The starting design was a 76-residue helical minibinder directed against a bacterial protein, the transcription regulator PadR N-terminal domain-containing protein. All structures and outcomes described here were predicted by a model, and none came from experiment.

Target: MKEDPILTNLITELKRGTLTLCVLSQLTEPQYGYSLLQVLCDKQIAIEANTLYPLLRRLESQGLLQSSWDTSEARPRKFYALSDKGRSLLSDLAAAWREQTSQIATLLEEESHA

Starting design: SEEERMFEKLAEKAEEAVELLKKGDEKGAMKIPKEIKEQGNLELFMDAVSALIDITEDPETQKAAMMLMMMAMALQ

This is the structural model for those sequences.
């Protein structure tokens, strides 16, 4: 079955609006940036490094994440974790998402009954 | 996005510096993070080098990228 490029683009736009929520949801415990790529990929949420790393930097500049370099001899890696502000925002954002999902489900059900 | 394009450019610079290190040109390789620091992009560059260290399957590339990271950290 061929995939419609218009549909593919619209699906991409839909997913992009939720990337911040997806990323924050996985940082309740400290994570490397690469670990985030792997965890999200395993959950069927594909994100590229050129999208993830600038997003992480922006979230840190907004005070939602904390980071530190692990300079152990194995290899230098950067850990990310939610700040206190980030934890509070994640809770509120998740609640907003659940409400929006419910509203959209209602709209889609109304369409099928017309 | 502009941020995604900047990250891609910095990742290309990281690969360029890694190739110089693999050839033994440490002076040439050091110019790259120095120029990037002058542009105010050193932290994002270090993120790109970190990604290269994690993603590459080539041990020689990984070793050179780890050396590049140490050079970049020394510039902070």
């Amino acid at each position: 079955m061929k995939e419609d490029p218009i549909l593919t683009n619209l699906i991409t736009e839909l997913k992009r609006g939720t990337l911040t929520l997806c990323v924050l949801s996985q940082l309740t415990e400290p994570q490397y940036g690469y670990s985030l790529l792997q965890v999200l990929c395993d959950k069927q949420i594909a994100i590229e490094a050129n999208t993830l790393y600038p997003l992480l930097r922006r979230l840190e500049s907004q005070g939602l994440l904390q980071s530190s370099w692990d300079t152990s001899e194995a290899r230098p890696r950067k850990f990310y974790a939610l700040s206190d502000k980030g934890r509070s925002l994640l809770s509120d954002l998740a609640a907003a998402w659940r409400e929006q999902t419910s509203q959209i489900a209602t709209l889609l059900e109304e369409e099928s009954h017309a | 996005s502009e941020e995604e394009r900047m990250f891609e450019k910095l990742a290309e610079k990281a690969e360029e510096a890694v190739e110089l290190l693999k050839k033994g040109d440490e002076k040439g390789a050091m110019k790259i993070p120095k120029e990037i620091k002058e542009q105010g992009n050193l932290e994002l560059f270090m993120d790109a080098v970190s990604a290269l260290i994690d993603i590459t399957e080539d041990p020689e590339t990984q070793k050179a990228a780890m050396m590049l990271m140490m050079m970049a950290m020394a510039l902070q």

Binder helix 1 lay against a helical part of the target, with F7 resting on target A49, N50, Y53 and P54. Helix 3 paired its acidic E43, D47 and D54 with target R57, K78 and R75, respectively, and also touched target Y34, Y53 and W69. Methionines from helix 4 covered target W69, on a strand, and the adjoining loop.

## Mutant 1: A51H

A51H, in helix 3, was predicted to strengthen binding greatly. Alanine had reached only target Y53, whereas histidine spanned target Y34, A49 and Y53, suggesting that its ring filled space a methyl group left empty. Binder E43 also gained a salt bridge to target K78. This mutant became the parent.

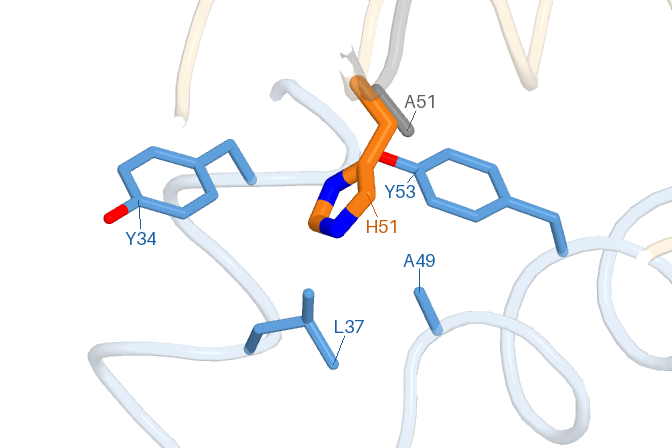
A51H beside target Y34, L37, A49 and Y53, with the old side chain gray, the new one orange and target residues blue. These views use one predicted model apiece and draw its polar contacts as dashes; only those that persist from model to model count as bonds in the text.

## Mutant 2: E8G

The predicted effect of E8G, in helix 1, was neutral. Glycine gave up the glutamate's packing and hydrogen bond with target N50, while binder H51 gained a hydrogen bond to target Y53. The lost contact was apparently dispensable or compensated. The parent was kept.

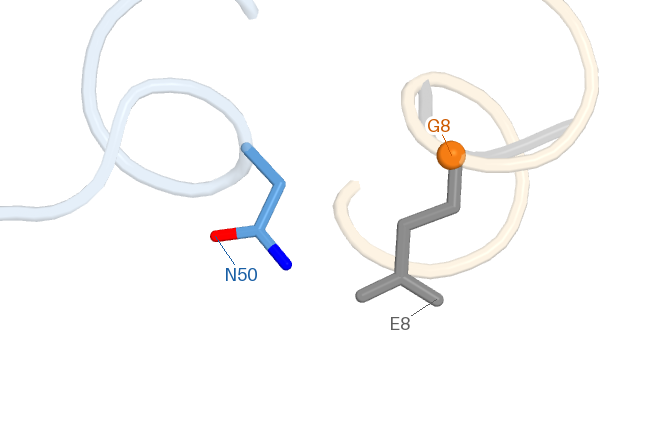
E8G beside target N50.

## Mutant 3: E3S

E3S, near the start of helix 1, was predicted to be harmless. Serine still touched target P54 but lost the salt bridge to target R58, which therefore seemed to contribute little. The replacement was not carried forward.

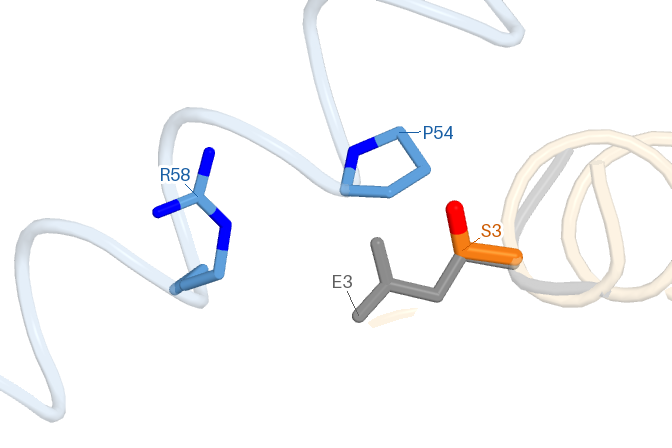
E3S with target P54 and R58.

## Mutant 4: D47G

D47G, in helix 3, left predicted binding about the same. Aspartate had packed against target Y53, formed a salt bridge with target K78 and hydrogen-bonded to target Y80; glycine only grazed the first of these. A new hydrogen bond from binder N41 to target R57 may have offset the losses, although the contacts did not fully explain the tolerance. The parent kept D47.

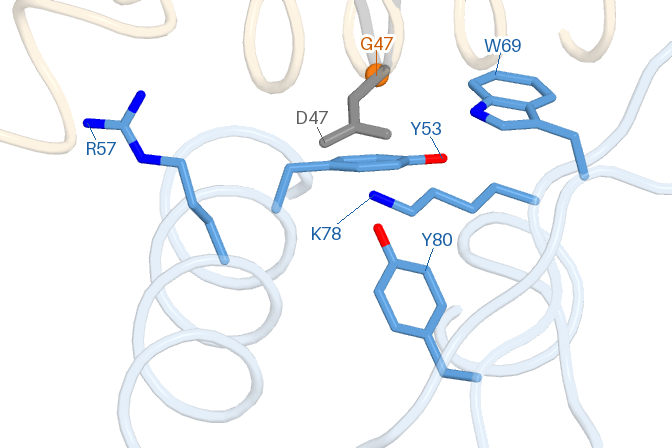
D47G among target Y53, R57, W69, K78 and Y80.

## Mutant 5: E3S+A48V+H51E

E3S+A48V+H51E was a far poorer predicted binder and was set aside. Binder S3 again lacked the bridge to target R58, and V48, in helix 3, made no lasting target contact. Binder E51 retained target A49 and Y53 but lost target Y34. Since E3S alone had been tolerated, exchanging a ring for a charge among aromatic residues was a plausible cause, though not separable from the added valine.

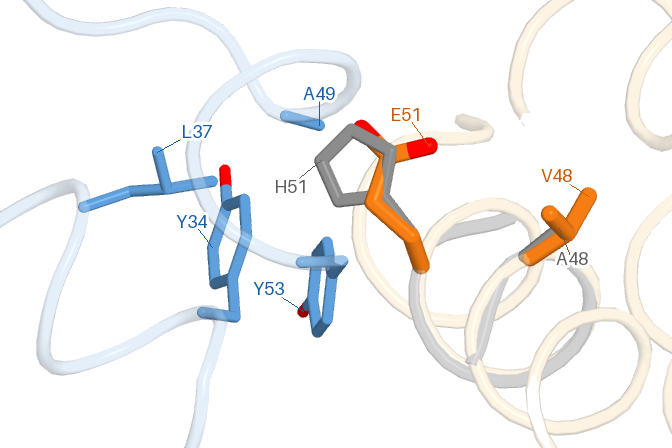
H51E and A48V with target Y34, L37, A49 and Y53.

## Mutant 6: M66L

In helix 4, M66L had no appreciable predicted effect. Leucine lay against target loop residue R75 as methionine had, suggesting that either hydrophobic side chain could serve. Binder D54 lost a salt bridge to target R77 without evident cost. The parent was unchanged.

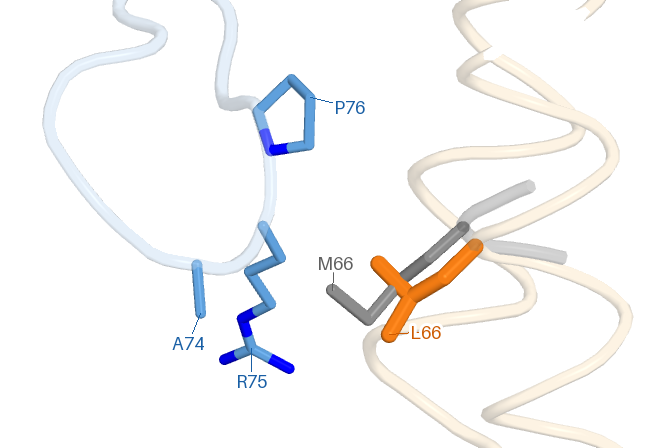
M66L beside target A74, R75 and P76.

## Mutant 7: E8N+D47E+I55K

The combination E8N+D47E+I55K was predicted to be helpful. Binder N8 preserved the packing and hydrogen bond with target N50, and K55, in helix 3, leaned on target Y34 as isoleucine had. The contacts changed most at binder position 47, where glutamate kept the aspartate's partners and added packing on target R57, W69, K78 and Y80, with a salt bridge to target R57.

Nearby, binder E43 lost its own bridge to that arginine but gained a hydrogen bond to target W69, and binder S50 gained one to the backbone of target P76. The extra methylene of E47 probably let it reach both basic residues, although no single replacement could be credited. All three joined H51 in the new parent.

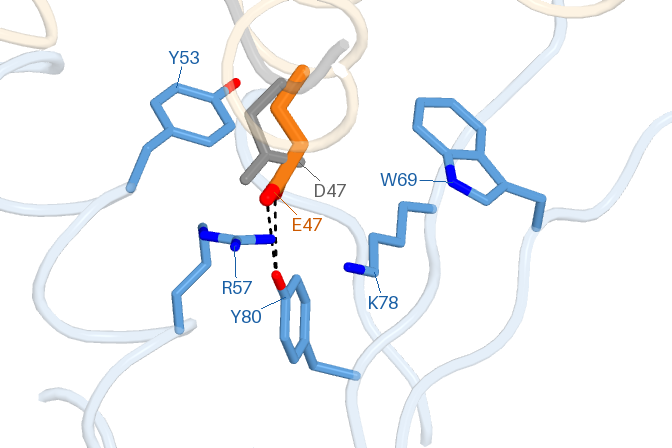
D47E among target Y53, R57, W69, K78 and Y80.

## Mutant 8: F7M

F7M, in helix 1, was predicted to weaken binding. Methionine maintained contact with target N50, Y53 and P54 but no longer reached target A49. A flexible chain presumably covered this helical surface less well than a broad, rigid ring, and F7 was retained.

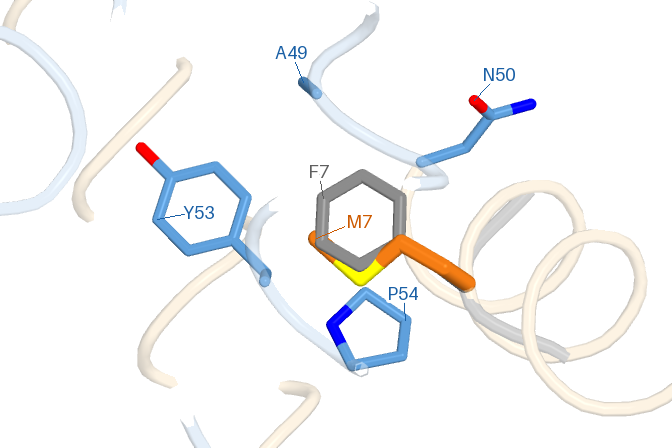
F7M against target A49, N50, Y53 and P54.

## Mutant 9: N8K

For N8K, the predicted effect was negative. Lysine touched target N50 without hydrogen-bonding to it, and binder E47 lost packing against target Y53 and Y80. Because glycine had been tolerated here in an earlier parent, the missing hydrogen bond was unlikely to be the whole explanation; lysine's length or positive charge may have mattered. The parent kept N8.

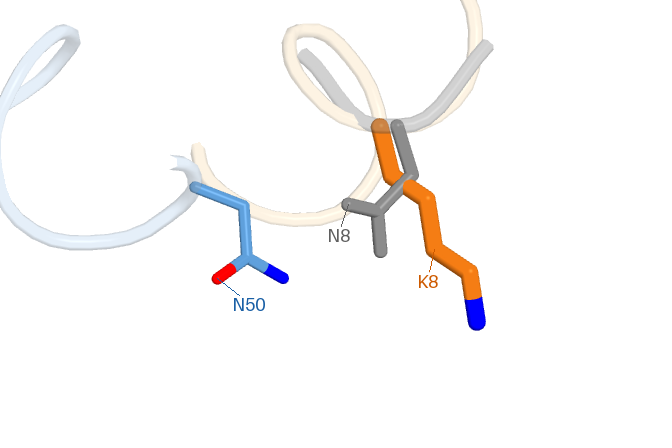
N8K next to target N50.

## Mutant 10: E47W

E47W was predicted to be very harmful and was not adopted. Tryptophan still contacted target Y53, K78 and Y80, with a hydrogen bond to the last, but both salt bridges disappeared. Binder E43 and S50 lost contact with target W69, and the former lay close to the like-charged target E60. Given the earlier tolerance of glycine, the penalty probably reflected a bulky ring disturbing its neighbours as well as the loss of charge.

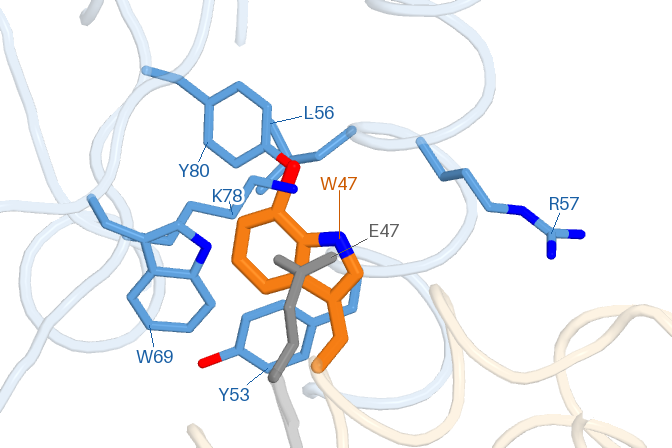
E47W among target Y53, L56, R57, W69, K78 and Y80.

## Mutant 11: E43Y

The helix 3 replacement E43Y gave a poorer predicted binder. Glutamate had hydrogen-bonded to target W69 and paired with target K78, whereas tyrosine kept only the packing against target R57. Binder L44 and E47 also lost packing on that arginine. The site appeared to suit a carboxylate better than a neutral ring, and the parent stood.

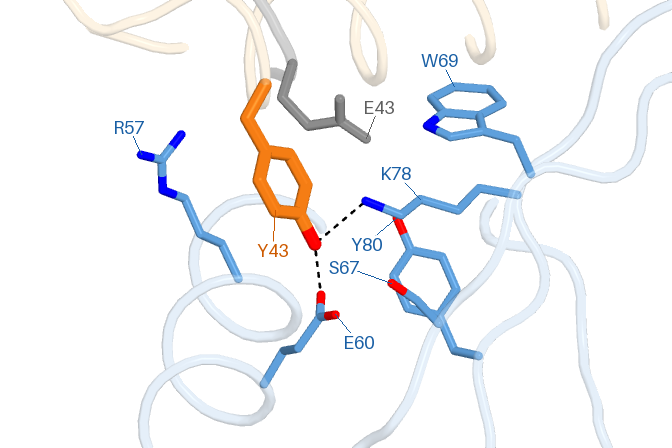
E43Y with target R57, E60, S67, W69, K78 and Y80.

## Mutant 12: M46I

M46I, also in helix 3, had a negative predicted effect. Both side chains touched target W69, but with isoleucine present, binder E43 lost its packing and hydrogen bond to that tryptophan. Branching near the backbone may have altered how the helix settled against the strand. Methionine was retained.

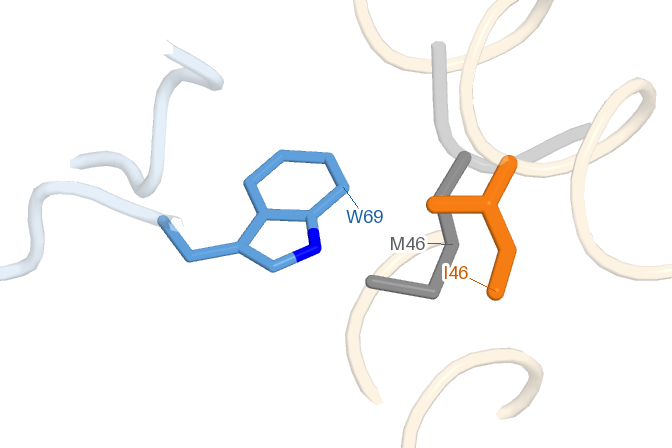
M46I against target W69.

## Mutant 13: S50Q

Binding was predicted to weaken with S50Q, in helix 3. Glutamine stayed on target W69 and reached target R77, but forfeited serine's hydrogen bond to the backbone of target P76. Binder E47 and M66 lost some packing too. A small side chain seemed to allow a closer fit beside the target loop, and S50 remained.

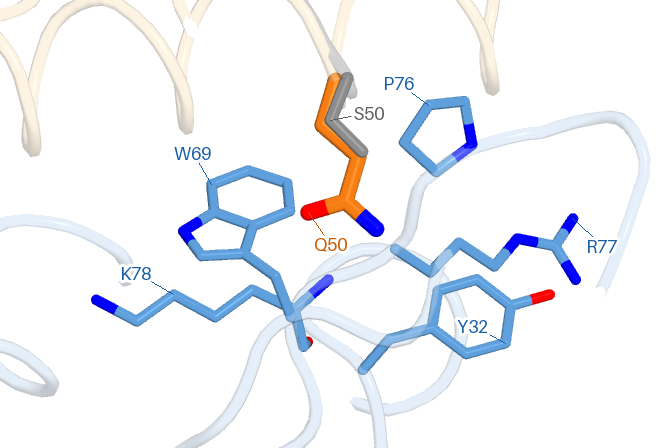
S50Q with target Y32, W69, P76, R77 and K78.

## Mutant 14: E4D+E43D+K55L

E4D+E43D+K55L had a strongly negative predicted effect. The binder shifted on the target, and D4, in helix 1, paired with target R57 in place of the glutamate's contacts with target N50 and T51. Binder D43 kept its polar bonds to target W69 and K78 but lost its packing, while L55 only brushed target Y34. Binder E3 and F7 also came to lie against target R57. The shorter acids may have favored a displaced arrangement, but the individual contributions were unresolved. None of the replacements was kept.

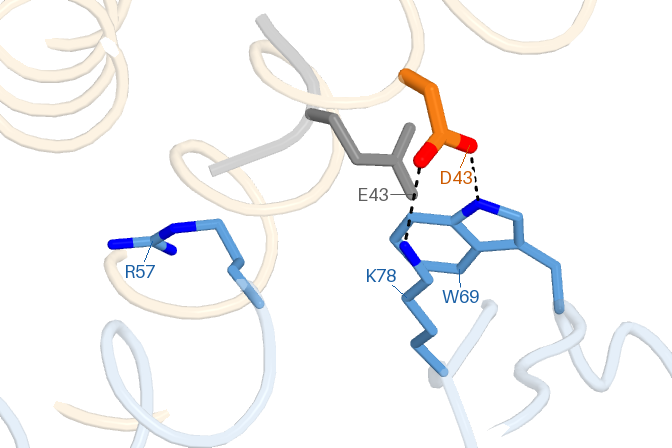
E43D beside target R57, W69 and K78.

## Mutant 15: F7Y+S50E+H51E

F7Y+S50E+H51E was predicted to be harmful, so the parent stood. Binder Y7 reproduced the contacts of phenylalanine. Binder E50 reached target R77 and hydrogen-bonded to the target backbone at K78 instead of P76, and binder E51 again lost target Y34. The latter two changes resembled those in earlier unfavorable mutants, but the effect of tyrosine alone could not be judged.

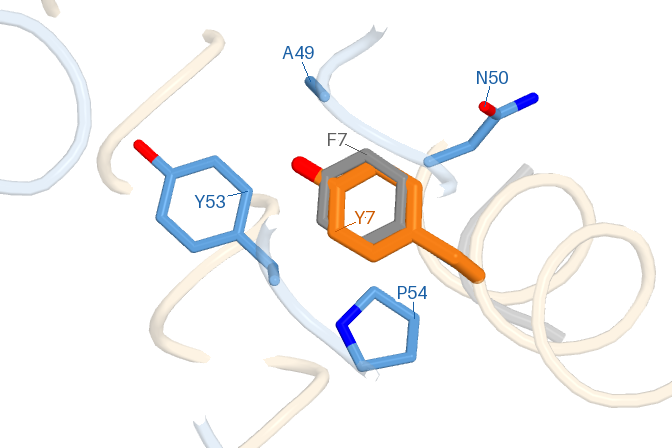
F7Y against target A49, N50, Y53 and P54.

## Mutant 16: E43F

E43F produced a much poorer predicted binder and was not retained. Phenylalanine made no persistent target contact, abandoning the glutamate's interactions with target R57, W69 and K78, and binder E47 lost much of its packing. As with tyrosine, a ring apparently could not stand in for the acid in this polar network.

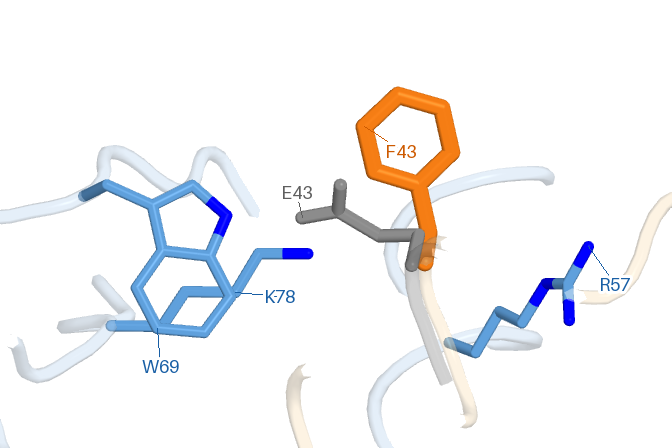
E43F with target R57, W69 and K78.

## The resulting design and the target's preferences

The best design was mutant 7, which carried E8N+D47E+A51H+I55K relative to the start. It was a far better predicted binder than the starting design, and its interface was modelled with confidence.

Final design: SEEERMFNKLAEKAEEAVELLKKGDEKGAMKIPKEIKEQGNLELFMEAVSHLIDKTEDPETQKAAMMLMMMAMALQ

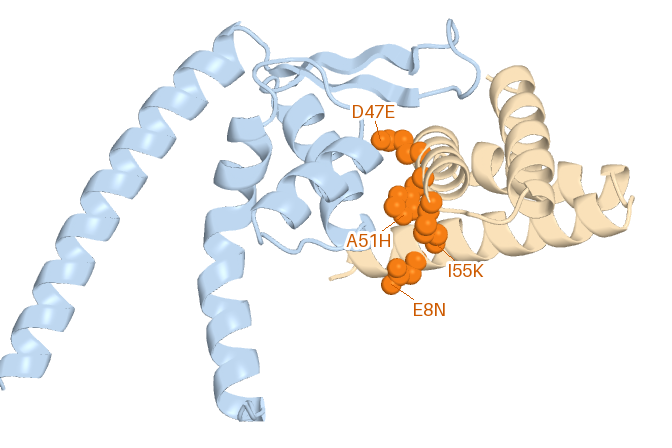
The final complex, with the target pale blue, the binder pale orange and side chains that differ from the start as orange spheres.

The predictions favored a binder with rings on the surface around target Y53: histidine at binder position 51, reaching across to target Y34, and phenylalanine at binder position 7. Histidine was the only replacement predicted to help on its own. They also favored glutamates at binder positions 43 and 47, facing the basic and aromatic cluster of target R57, W69, K78 and Y80. Beside these, unbranched methionine at binder position 46 and small, hydrogen-bonding serine at 50 were preferred against target W69 and the neighbouring loop.

The models were more permissive at binder positions 3, 8 and 66, which accepted serine, glycine and leucine, respectively; asparagine at 8 and lysine at 55 were favored only as part of a combination. In the binder, they disfavored aromatic residues at 43 or 47, methionine at 7, lysine at 8, isoleucine at 46 and glutamine at 50. On the less direct evidence of combined replacements, they also argued against glutamate at 51 and shorter acids at 4 and 43.